# Designing a minibinder against a phage head closure protein

The target is a phage head closure protein from Clostridia incertae sedis.

Target sequence: MYINIGNFNKKIEIISYILTKDNDGFEIKTENMVWSTWAQVTNTSGTEIIRSNSDFASVKTRFLMRTPRVTIDEDMVIKFENQIYEIIYINDYGYNRHYTEIITNLTKQ

Starting binder sequence: SEREYRELLAKLEELQRKIKAVGKKMLGTKPSDFTEEEYDKLEREMESYVEELRAVERELRRIQRARSQ

The two are predicted to dock like this:
């Protein structure tokens, strides 16, 4: 698989959520960016075209990036163009200074 | 203590600001704005702040559990 880093032209943030409590005991959910990078973004736009009634499933969006130095898990989300993408799968290419692919669904607001 | 918890929340916010600042530098206006070495240095700085953020988060959770007992 060949990777063309010239295609890493979209800005993304990887977000984790932290739950804390204020002095009144109310739970506060806080977004914490844990990584940001340039990525290649590929949508499965062909699958958005209806071929049958059951094919309106979620659009999958692939983010390809340099492997983050911090651990990314599937409980985190990707923020891209002010939209939140739920992580489905994380794939690390190789055991060296390699690239990471994250497969996501766009979270409907 | 209440003071300890509030100091940790302030530290959490400080780290969030630092992480955003480093992230902005890493993203620059063009991907070619940095040498590989400059980018690696920024990535290590980000990693360090994120590790510190996770340590603060763990301590906040510890204090929250102690208060609810």
């Amino acid at each position: 698989m060949y990777i063309n880093i010239g295609n890493f032209n979209k800005k993304i943030e990887i977000i984790s959520y932290i739950l804390t409590k204020d002095n009144d005991g109310f739970e506060i959910k806080t977004e914490n960016m844990v990584w940001s990078t340039w990525a290649q973004v590929t949508n499965t736009s062909g699958t958005e075209i209806i071929r049958s009634n059951s094919d309106f499933a979620s659009v999958k969006t692939r983010f390809l990036m340099r492997t983050p130095r911090v651990t990314i898990d599937e409980d985190m989300v990707i923020k891209f163009e002010n939209q939140i993408y739920e992580i489905i799968y994380i794939n690390d290419y190789g055991y060296n200074r390699h690239y990471t692919e994250i497969i996501t669904n766009l979270t409907k607001q | 203590s209440e003071r300890e918890y509030r100091e940790l929340l302030a530290k959490l916010e400080e780290l969030q600001r630092k992480i955003k600042a480093v992230g902005k530098k890493m993203l620059g206006t063009k991907p070619s704005d940095f040498t590989e070495e400059e980018y690696d240095k920024l990535e290590r700085e980000m990693e360090s702040y994120v590790e510190e953020l996770r340590a603060v988060e763990r301590e906040l959770r510890r204090i929250q559990r102690a208060r609810s007992q």

All structures and binding outcomes here are computed predictions, not measurements.

Trial 1. In terms of binding the target, K20F+L27V+G28A is predicted to make the binder far inferior to the starting design. Originally, binder K20 rests against target M33, while binder L27 lies across target K11, S36, T37 and W38. The variant cannot be placed reliably on the target, so there are no new contacts to show which substitution is responsible.

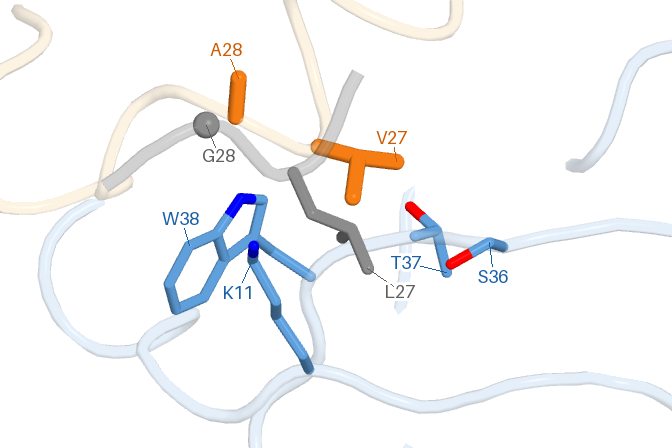
L27V+G28A beside target K11, S36, T37 and W38, with old side chains in gray, new ones in orange and target residues in blue. These views use one predicted model apiece and draw its polar contacts as dashes; the discussion ignores those that don't recur across predictions.

Trial 2. If we introduce M46Q, we can expect tighter binding. Like methionine, glutamine on the binder's second helix leans on target W35, but its amide adds hydrogen bonds to target S36, including its backbone, which probably explains the gain. Binder Q16 also picks up a hydrogen bond to the target's M33 backbone, and binder Y39 engages target T37 and W38. This becomes the running best.

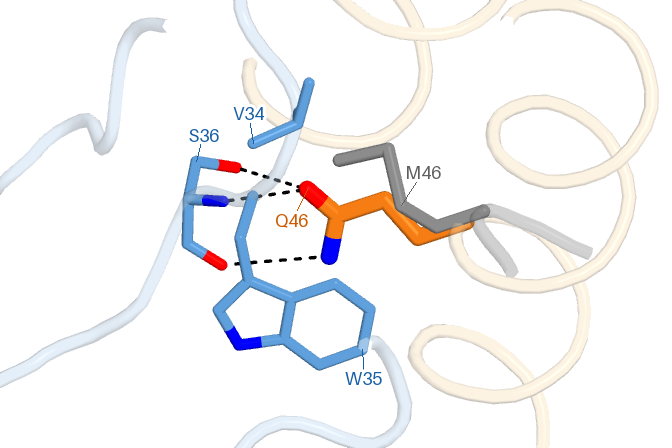
M46Q with target V34, W35 and S36.

Trial 3. Against the target, the M26L+K30M+E43L form is predicted to perform worse than the running best. Binder L26 and M30 both engage target W38, but leucine at binder position 43 cannot keep glutamate's salt bridge to target R66. Binder D40 loses its bridge too, and binder Y39 releases target T37 and W38. These losses may outweigh the gains.

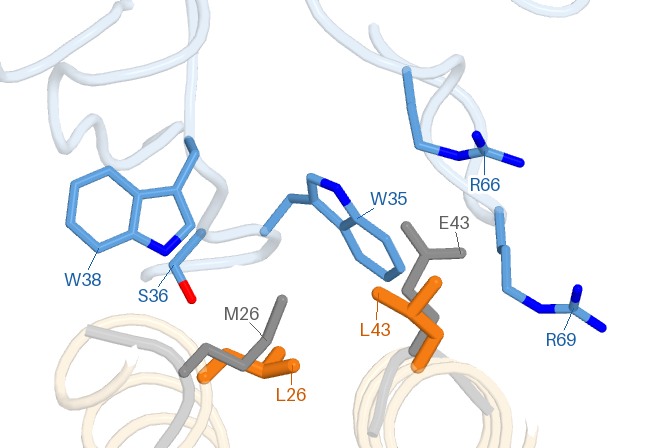
E43L+M26L with target W35, W38, R66 and R69.

Trial 4. In predicted binding, L27F+L60I+R61L makes the binder superior to the running best. Binder L27 was contacting target K11, whereas the broader phenylalanine ring also covers target S36, T37 and W38. Meanwhile, contact with target I18 passes from binder position 60 to 61. The ring's coverage is a plausible cause, though it is not tested alone. All three substitutions carry forward.

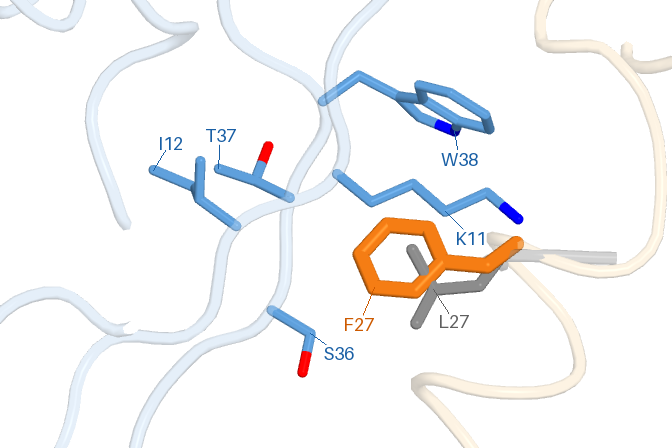
L27F with target K11, S36, T37 and W38.

Trial 5. With L12Q+I19Y+Q46N, we can expect much looser binding. In the running best, binder I19 meets target M33 and binder Q46 reaches the target's S36 backbone. Tyrosine may be too bulky or asparagine too short, but no dependable binding arrangement emerges to settle the matter.

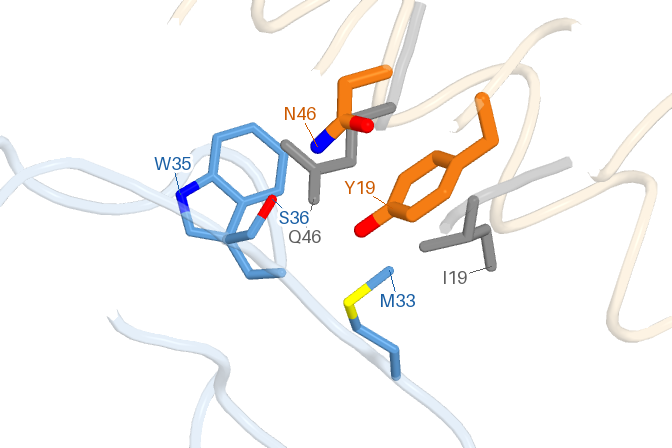
Q46N+I19Y with target M33, W35 and S36.

Trial 6. The V50A form performs worse than the running best in the prediction. Alanine still touches target V34 and V70, but probably fills this hydrophobic patch less well than valine. Binder L53 also loses contact with target N32, and new salt bridges elsewhere do not make up the difference.

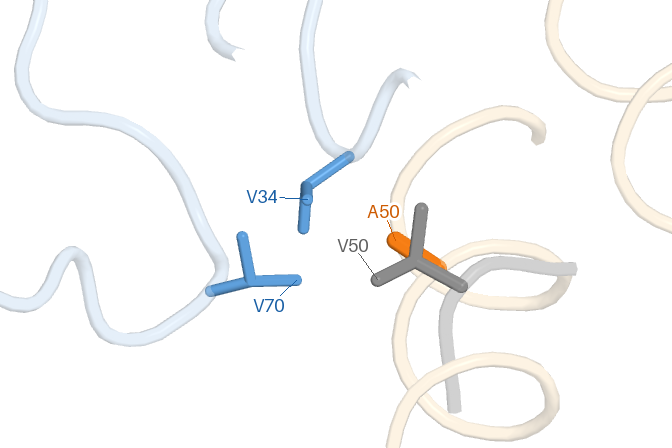
V50A with target V34 and V70.

Trial 7. For binding the target, L12T is predicted to leave the binder on par with the running best. Leucine on the binder's first helix only grazes target N32, and threonine makes no lasting contact, so there seems to be little at stake. The substitution is not kept.

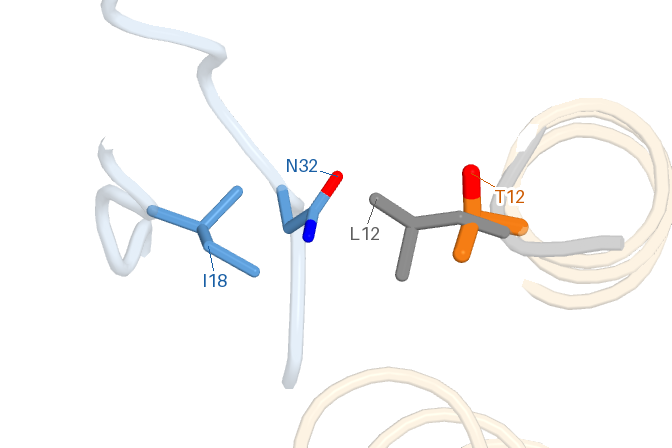
L12T with target I18 and N32.

Trial 8. If we introduce L12F+F27P+L53E, the modelled binding is far looser. Binder F12 gains contact with target I18 and N32, but binder P27 abandons the target's K11 and S36–W38 patch, and binder E53 only brushes target N32, where leucine sat snugly. Proline also lacks a backbone NH and may distort the first helix, though the blame could be shared.

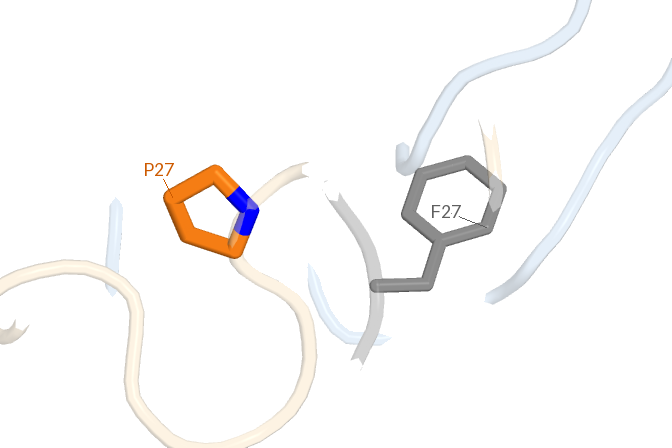
F27P, with the old binder laid onto the new pose and no target residue near enough to draw.

Trial 9. Against the target, the E43S+E47R+L53I form is computed to perform far worse than the running best. Binder E43 and E47 had formed salt bridges with target R66 and R69, respectively. Their replacements still touch the target, but both bridges vanish, as does binder D40's, and binder I53 hardly reaches target N32. Removing acids and adding an arginine likely suits this positive patch poorly.

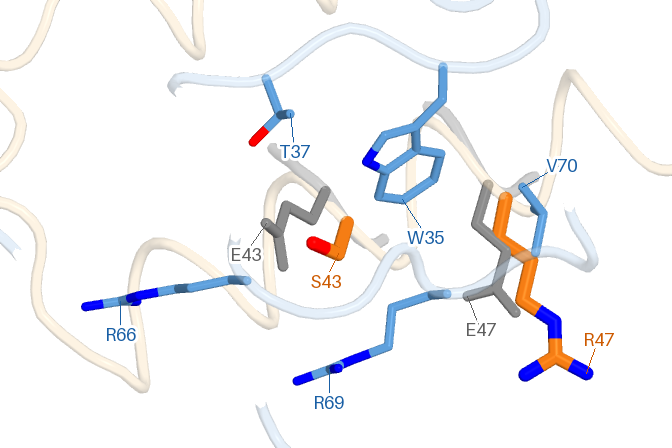
E47R+E43S with target W35, R66, R69 and V70.

Trial 10. In terms of predicted binding, L61R puts the binder level with the running best. Restoring the original arginine gives up most of leucine's contact with target I18 at no evident cost, suggesting that trial 4's gain owes more to its other substitutions. The running best keeps L61.

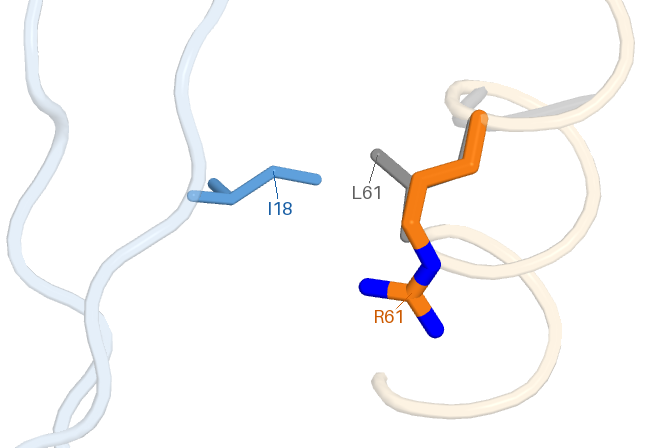
L61R with target I18.

Trial 11. If we introduce Q46D, what we expect is far looser binding. Binder Q46 nestles against target W35 and S36 and bonds to the latter's backbone, whereas the aspartate variant yields no credible complex. Methionine was tolerated here, so the missing hydrogen bond is probably only part of the story. Aspartate is also shorter, and its charge would be costly to bury.

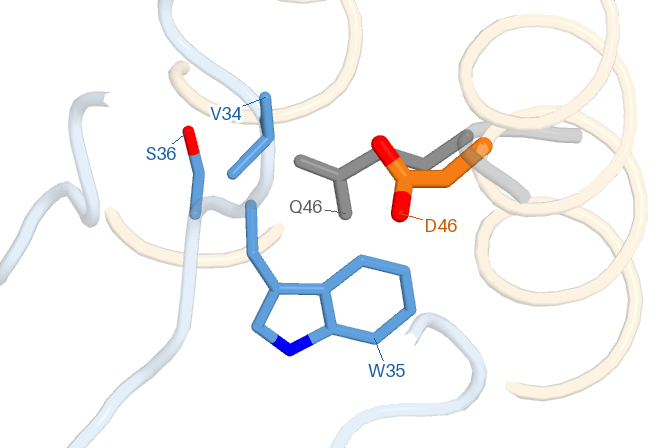
Q46D laid onto the earlier design's pose, with target V34, W35 and S36.

Trial 12. The D40P form is predicted to perform on a par with the running best. Proline gives up the salt bridge to target R66, while binder M26, Y39 and R54 gain contacts. Either that bridge is dispensable or the gains offset it. The binder retains D40.

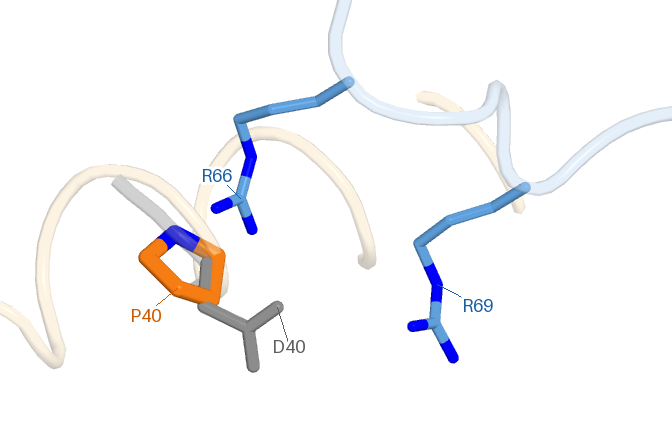
D40P with target R66 and R69.

Trial 13. In modelled binding, Q46H+E47Q+R54M makes the binder greatly inferior to the running best. Binder H46 stays against target W35 and S36 but lacks the backbone hydrogen bond. Binder Q47 trades the salt bridge with target R69 for a bond to its backbone, and binder M54 loses arginine's hydrogen bond to target S16. Any of these polar changes could contribute.

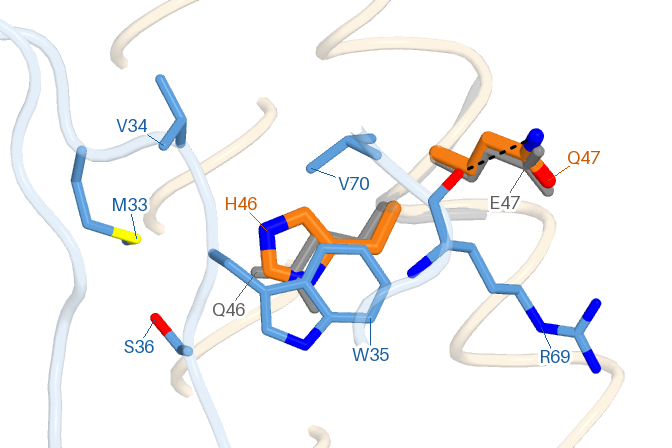
E47Q+Q46H with target W35, S36, R69 and V70.

Trial 14. With Y39E+E43R+I60K, the prediction is much looser binding. Binder E39 forms a salt bridge to target R66 but loses tyrosine's contact with target W38. Binder R43 puts a positive charge beside that same arginine, turning attraction into likely repulsion. Binder position 60 has no persistent contact before or after, so the other two substitutions are the stronger suspects.

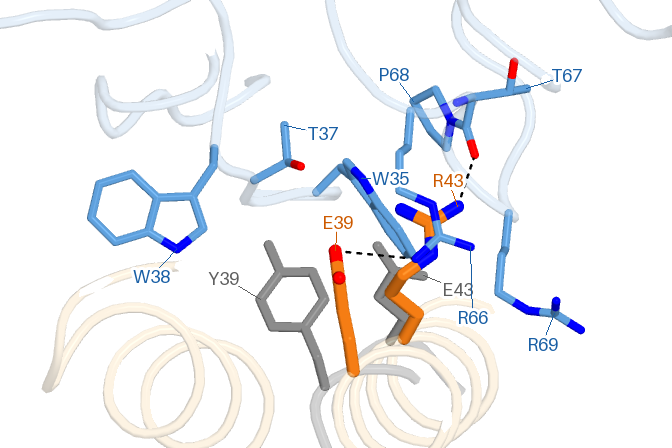
E43R+Y39E with target W35, W38, R66, T67 and R69.

Trial 15. Against the target, the K20H+M26I+K30P form is predicted to perform better than the running best. Binder position 20 still touches target M33, and binder position 26 keeps its backbone hydrogen bond to target W38. Binder P30 now skims that tryptophan, and binder Y39 regains a hydrogen bond to target T37. These small shifts do not clearly explain the gain, though proline may stiffen the loop between the helices. All three substitutions are kept.

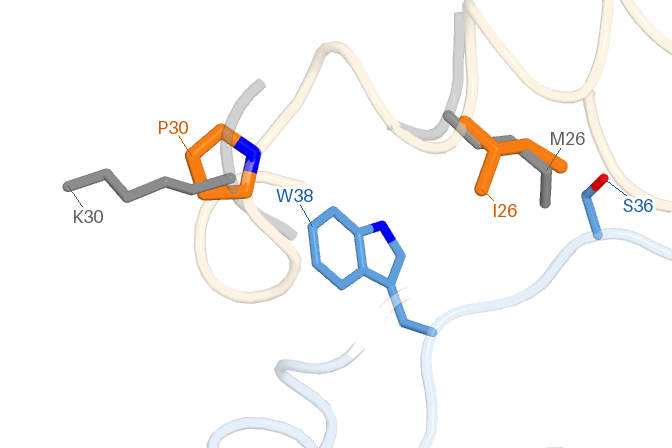
M26I+K30P with target S36 and W38.

Trial 16. For binding the target, E36V+E57T+L61Q is expected to leave the binder even with the running best. Binder T57 maintains contact with target I18 but drops glutamate's hydrogen bond to target N32. Binder positions 36 and 61 are marginal both before and after, which may explain the tolerance. None of these is adopted.

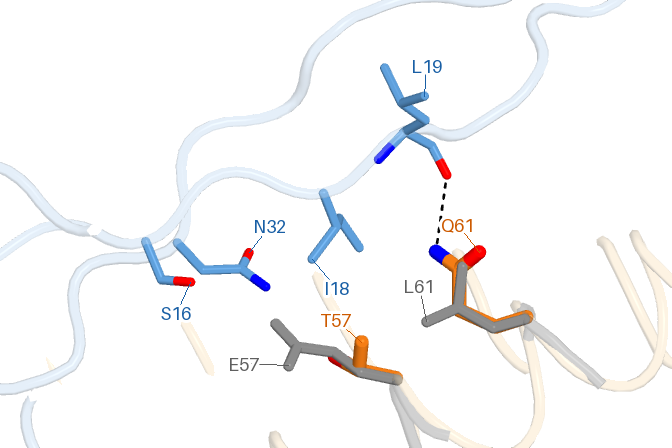
E57T+L61Q with target S16, I18, L19 and N32.

The best design overall comes from trial 15. It carries K20H+M26I+L27F+K30P+M46Q+L60I+R61L and is predicted to bind far better than the start, with a confidently modelled interface.

Final binder sequence: SEREYRELLAKLEELQRKIHAVGKKIFGTPPSDFTEEEYDKLEREQESYVEELRAVEREILRIQRARSQ

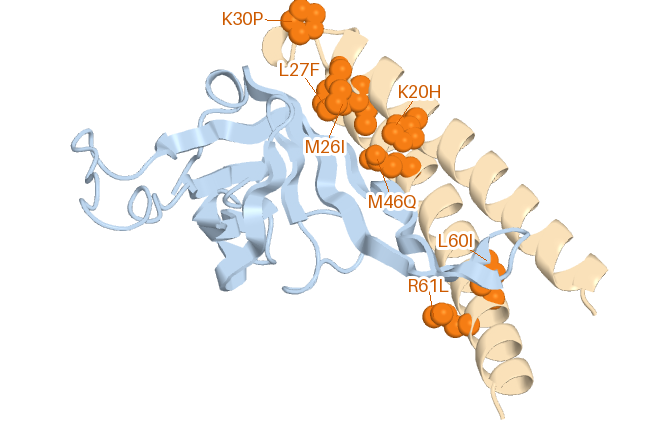
The whole final complex, with the target in pale blue, the binder in pale orange and side chains that differ from the start as orange spheres.

So what does this target want? The predictions favor a binder that grips the target strand running from N32 to W38. The clearest preference is glutamine at binder position 46, neutral and long enough to lie on target W35 while bonding to the S36 backbone. At binder position 50, valine is favored over alanine against target V34 and V70. Aromatic rings at binder positions 27 and 39, both touching target W38, also look useful, as do binder I19 against target M33 and binder L53 against target N32, although that evidence comes from combined substitutions.

Facing target R66 and R69, the predictions favor glutamates at binder positions 43 and 47, again judging from combinations. They advise against aspartate at binder position 46 and, less certainly, against asparagine or histidine there, valine or proline at 27, and arginine at 43 or 47. Binder positions 12, 36, 40, 57 and 61 each accept at least one substitution with little predicted effect, making them the likeliest places to vary.